# Fitting a minibinder to the side of a helix bundle

The surface this binder covers lies along the helices of a bacterial four helix bundle protein. Aromatic and aliphatic side chains share it with small serines and several charged residues. The binder has 81 residues and meets this surface mainly through its third helix, its first helix and the loop after the first.

Target sequence: MPYQSFKELRVWKEARDLAIKLYKETADGRFSKDFGLRDQVRRSAVSVASNIAEGYERNSTKDFVRFLLVAKGSLSELRTQLEIAHGVGYIEKKAFNGLDDQCTKIGAMLTRLIKARSSHSPIHPFTDSPERERLPEERP

Starting binder: RRTVSLDGLTEEDLEGVLRILDTRPDSPPYRAFRAVVERELAALRASGASEVTIEIPREIFTAALALLDIARAIAEEERRQ

In silico complex, binder last:
Amino acid sequence: MPYQSFKELRVWKEARDLAIKLYKETADGRFSKDFGLRDQVRRSAVSVASNIAEGYERNSTKDFVRFLLVAKGSLSELRTQLEIAHGVGYIEKKAFNGLDDQCTKIGAMLTRLIKARSSHSPIHPFTDSPERERLPEERP
Amino acid sequence: RRTVSLDGLTEEDLEGVLRILDTRPDSPPYRAFRAVVERELAALRASGASEVTIEIPREIFTAALALLDIARAIAEEERRQ
Repeated sequence: MPYQSFKELRVWKEARDLAIKLYKETADGRFSKDFGLRDQVRRSAVSVASNIAEGYERNSTKDFVRFLLVAKGSLSELRTQLEIAHGVGYIEKKAFNGLDDQCTKIGAMLTRLIKARSSHSPIHPFTDSPERERLPEERP
Repeated sequence: RRTVSLDGLTEEDLEGVLRILDTRPDSPPYRAFRAVVERELAALRASGASEVTIEIPREIFTAALALLDIARAIAEEERRQ
């Protein structure tokens, strides 16, 4: 299947797994009844994974970085939302620490990926994709 | 090639994707994908078929694949509980 190579990317797998955990953590108890915070957490978590996928499939370094910076922003929102959820008692300390550690790991991976792609641009297989006919360019 | 096909989507797949889309910010790519999923879910229910192939605009195909994979993983995790 074309356009599925992002599924092999470790940071995407980690973001996907985090989203699954958060759907589980928000599925019952008091957390599930706080529709506003629950939906915000789920939205932020999915946004991290989806922006990683979209950025990875981009041909230009500029677009790649733009999507991954959006993913980092979503991750920061998620960490804030989880801090609040823990503070009001929806998530126990052990679970919160595990989720927050995973956010830190994903953030570090995103930073490394952006740096690697920026310094690797001319030889990366995505810089001159055949689907775009070797063209002149990327689009705005 | 304006669209790309996704084959073998069940009612559970389409419902799972819609639940994820219910929590997403409204944006043009996700609105387009929601419209396709809603239309195809209604058609699947009316026909009684077990699976459907849907056509997804190329520009949102990667997003659609990511959401489908997440939806399936969530459903699998729910079944383990």

Each variant is compared with the baseline, the best design up to that point. All structures and binding outcomes here are computed, not measured.

## Helix 3 and the end of helix 1

What does A66->W do in the binder's helix 3? It is predicted to be severely damaging. Alanine rests against target F6, whereas the tryptophan variant cannot be placed reliably on the target. The likely reason is too little room for a double ring.

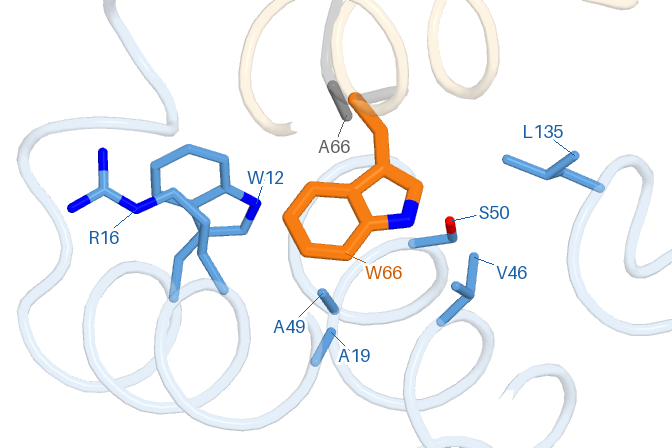
A66->W, with the old side chain gray, the new one orange and target residues, including W12, R16, V46 and A49, blue. Only one of the repeated predictions is pictured each time, with dashes for its possible hydrogen bonds; only those that persist from model to model count as bonds in the text.

How does R24->V fare in the loop after helix 1? The change is predicted to be tolerated, and the baseline stays. Arginine lies against target V46 and S47 and hydrogen-bonds to S50, while valine only grazes R43 and V46. That hydrogen bond appears dispensable.

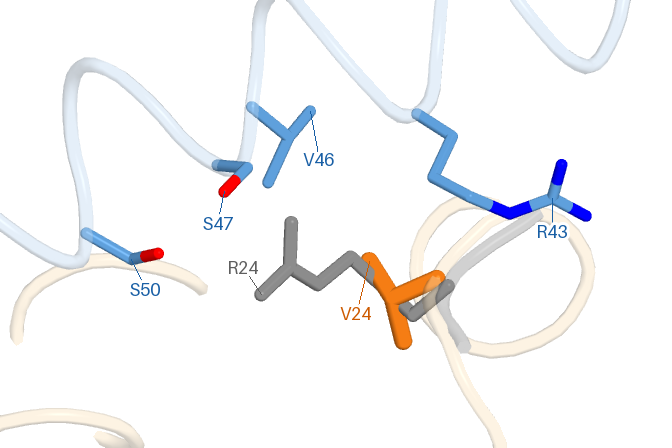
R24->V beside target R43, V46, S47 and S50.

And T23->S next door? This is predicted to be neutral, so threonine remains. Both residues hydrogen-bond to target R43 through their backbone, which needs no particular side chain, and serine also touches target R42.

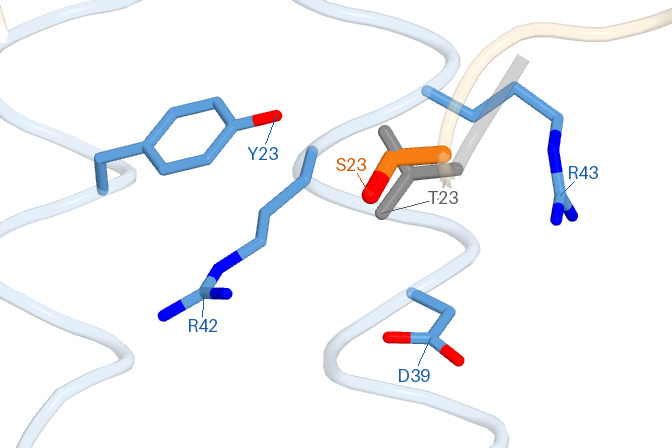
T23->S with target Y23, D39, R42 and R43.

Back on helix 3, what comes of I70->F? The prediction is strongly damaging. Isoleucine only brushes target R16 and A49, yet phenylalanine leaves the binder without a dependable docking position. The ring may not fit the space that the branched chain occupies.

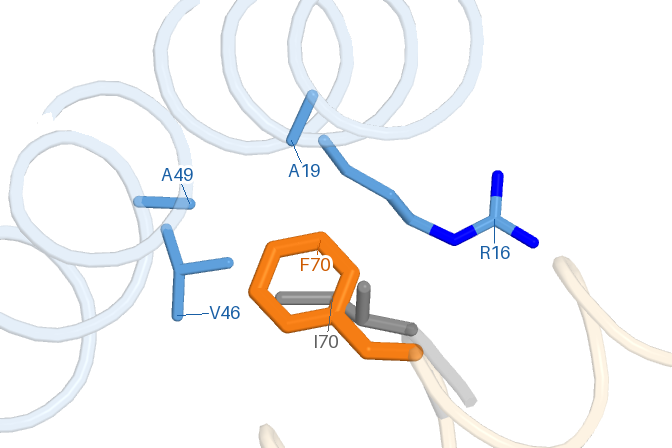
I70->F near target R16, A19, V46 and A49.

What about A63->L, earlier in the same helix? It is predicted to be advantageous and becomes the baseline. Leucine leans on target E54, as alanine does, while binder R24 loses its hydrogen bond to target S50. A larger side chain may cover more surface, though no new partner confirms this.

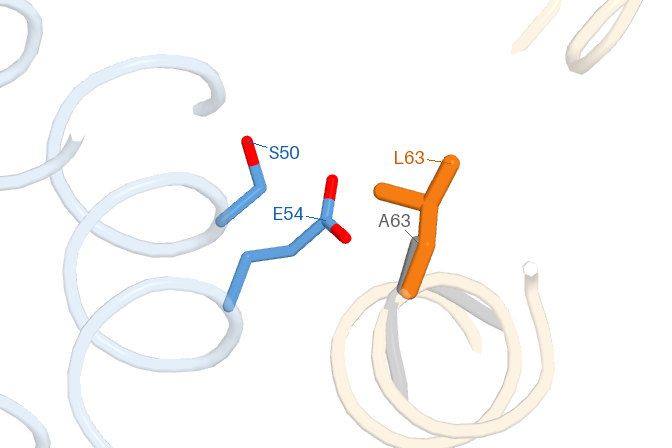
A63->L next to target S50 and E54.

## The strand and the rim of the interface

Does V4->A matter in the binder's first strand? It is predicted to be tolerated, with no gain to carry forward. Neither residue makes lasting contact with the target.

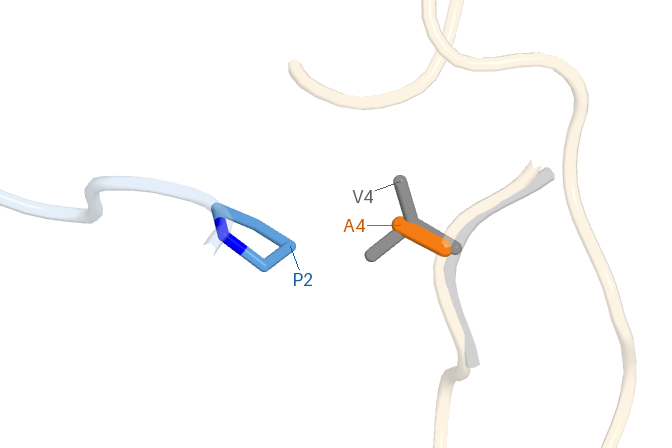
V4->A with target P2.

What happens when F61->K puts a charge on helix 3? This change is predicted to be advantageous and joins L63 in the baseline. Phenylalanine touches target P2, but lysine has no consistent partner, so the contacts do not explain the gain. Lysine may simply suit a position open to water.

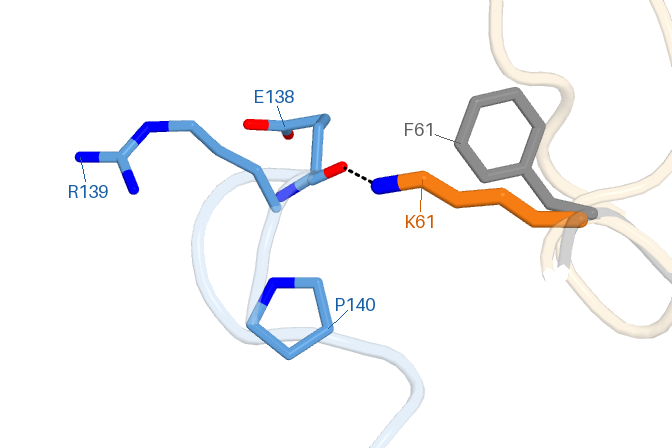
F61->K with target E138, R139 and P140, the old binder overlaid on the new pose.

How do R2->W and T23->K work together? The pair is predicted to be damaging and is dropped. Binder position 2, near the chain's start, stays free of the target. At position 23, threonine's packing against target D39 and R42 gives way to a backbone hydrogen bond to R43, and binder L63 settles against target E54. Lysine near two arginines could be unfavorable, but neither change is tested alone.

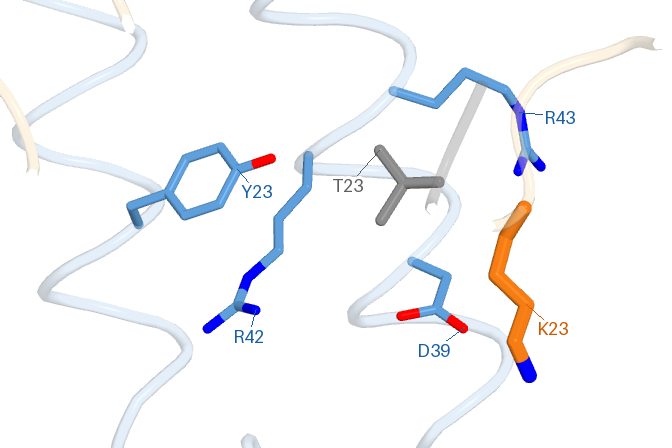
T23->K among target Y23, D39, R42 and R43.

## Along helices 1 and 3

What follows from R19->P in helix 1 with A73->L in helix 3? Together they are predicted to be highly damaging. Proline loses arginine's faint contact with target Y23, while leucine keeps alanine's contact with target I20 and adds R16. Nearby contacts reshuffle: binder D69 gains a salt bridge to target K7, but binder T23 leaves target D39 and binder P25 leaves target R43. Proline may distort its helix, leucine may crowd the interface, or both.

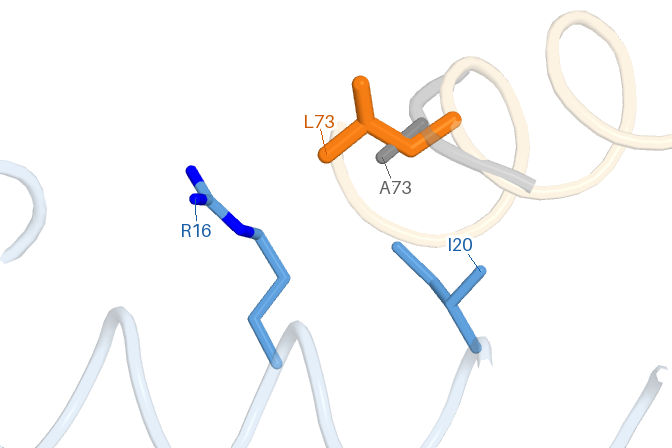
A73->L facing target R16 and I20.

What does removing one carbon with I70->V do? It is predicted to be severely damaging. Isoleucine sits lightly against target W12, R16 and A49, and with valine no convincing bound arrangement emerges. Since phenylalanine fares badly too, this site seems to need a closely matched size and shape.

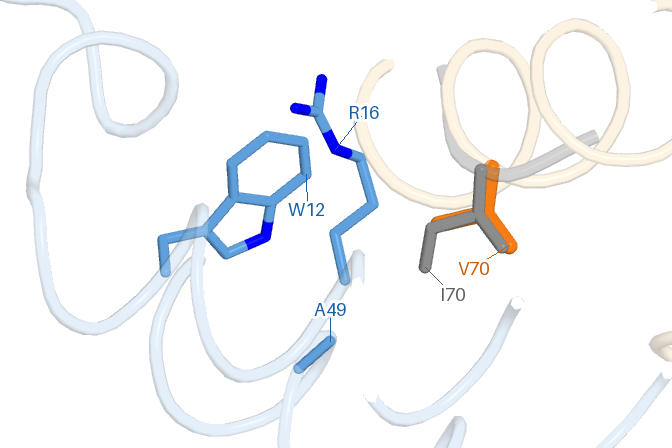
I70->V with target W12, R16 and A49.

One turn along, how does I74->R fare? This change is predicted to be very damaging. Isoleucine nestles against target I20 and Y23, whereas the arginine variant has no trustworthy placement. Burying a charge against these largely nonpolar side chains is probably costly.

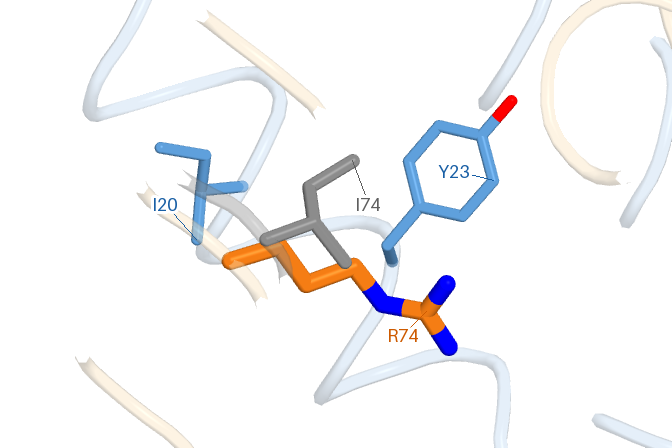
I74->R opposite target I20 and Y23.

What if L63->T brings a hydroxyl to helix 3? It is predicted to be tolerated, and leucine stays in the baseline. Leucine by now only skims target S50 and E54, while threonine hydrogen-bonds to E54 through both side chain and backbone. Binder R24 loses its bond to the backbone of target R43, which might offset the new bonds.

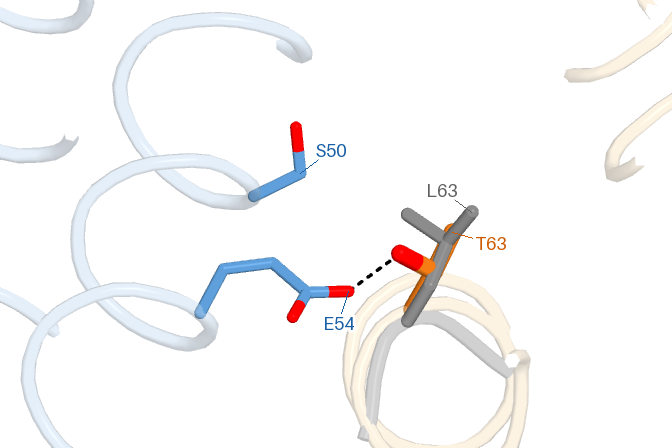
L63->T beside target S50 and E54.

## The loops and their neighboring helices

What is the effect of two loop changes, R24->H and R58->D? The combination is predicted to be advantageous, and both enter the baseline. R24 touches target S47 and hydrogen-bonds to the backbone of R43, whereas histidine lies against R43 and V46. Binder position 58 has no stable target contact either way, and binder D69 gains a salt bridge to target K7. A compact ring or a less positive binder could help, but the credit cannot be divided.

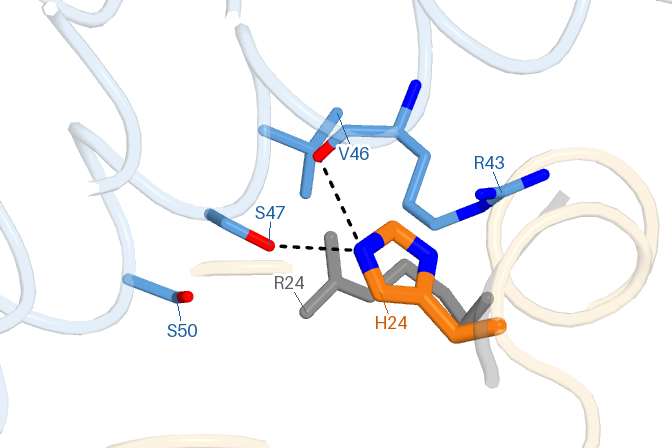
R24->H with target R43, V46, S47 and S50.

How does helix 1 respond to L21->Y? The result is predicted to be strongly damaging. Neither residue holds a contact with the target, so the interface offers no direct explanation. Tyrosine may disturb the binder's own packing.

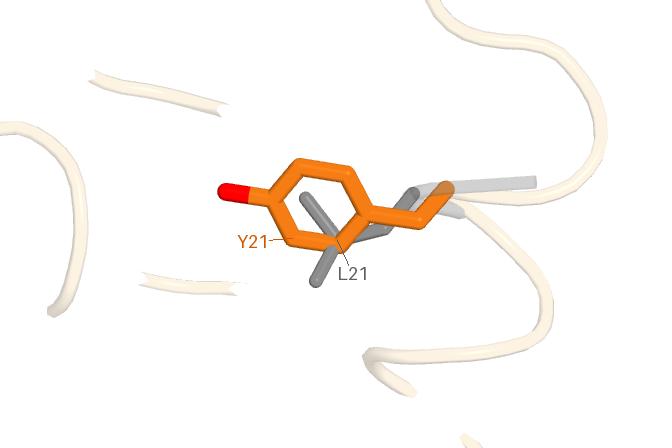
L21->Y, with no target residue near enough to be drawn.

What does trading a charge for a ring, D69->Y, do on helix 3? It is predicted to be neutral, leaving aspartate in place. Both residues touch target K7 and W12. Tyrosine gives up salt bridges to target K7 and R16 but reaches Q4 and F6, while binder A73 gains contact with target R16. Extra packing plausibly compensates for the lost charge pairs.

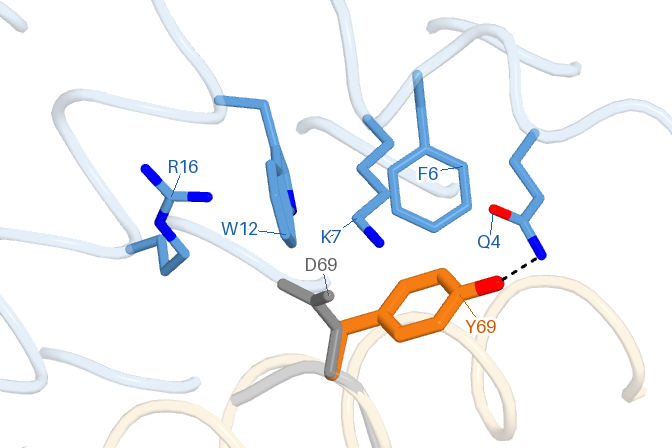
D69->Y among target Q4, F6, K7, W12 and R16.

What about Y30->S in helix 2 together with A66->I? This variant is predicted to be severely damaging. Serine loses tyrosine's hydrogen bond to target S50, and isoleucine meets target A49 and S50 in place of alanine's partner, F6. The whole binder shifts, its I20 moving from target V46 to Y23. Crowding at position 66 would agree with the tryptophan result, though the lost bond may also count.

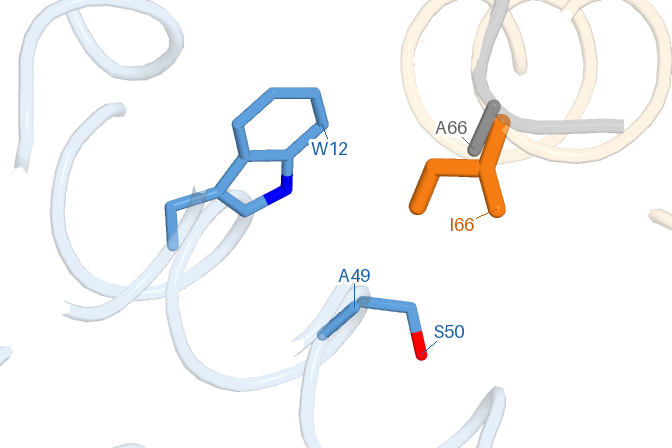
A66->I with target W12, A49 and S50, the old binder overlaid on the new pose.

How do H24->Y and I74->V fare as a pair? They are predicted to be damaging, so the baseline holds. Tyrosine keeps histidine's contacts with target R43 and V46 and adds hydrogen bonds to the target backbone at R43 and S47. Valine, like isoleucine, touches target I20 and Y23. The contacts do not account for the decline; valine may pack more loosely, but either change could be responsible.

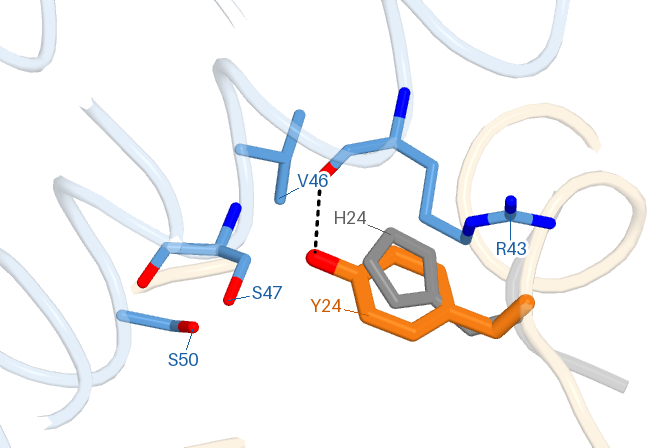
H24->Y beside target R43, V46, S47 and S50.

## The interface as a whole

The best design carries R24->H, R58->D, F61->K and A63->L, and its predicted binding is far better than that of the start.

Final binder: RRTVSLDGLTEEDLEGVLRILDTHPDSPPYRAFRAVVERELAALRASGASEVTIEIPDEIKTLALALLDIARAIAEEERRQ

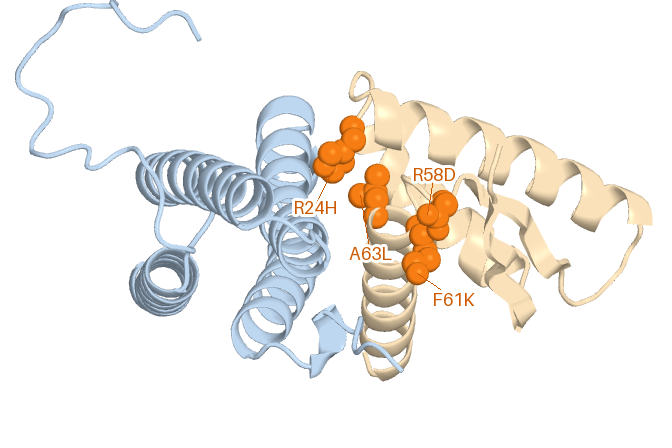
The final complex, with the target pale blue, the binder pale orange and side chains that differ from the start as orange spheres.

The predictions favor a closely fitted helix 3. Binder T62, L65 and a small A66 gather around target F6, while binder A73 and a nonpolar I74 cover target I20, and binder E77 pairs with target K24. Position 70 favors isoleucine over both alternatives tried. From the other helices, binder I20 rests on target V46, and binder T23 and Y30 hydrogen-bond to target R43 and S50, respectively.

Other binder positions allow more choice. Leucine or threonine suits 63, aspartate or tyrosine suits 69, and lysine is preferred to phenylalanine at 61. Histidine at 24 is favored in company with aspartate at 58. The predictions argue against bulk at 66, resizing 70, a positive charge at 74 and tyrosine at 21, and, less certainly, against proline within helix 1.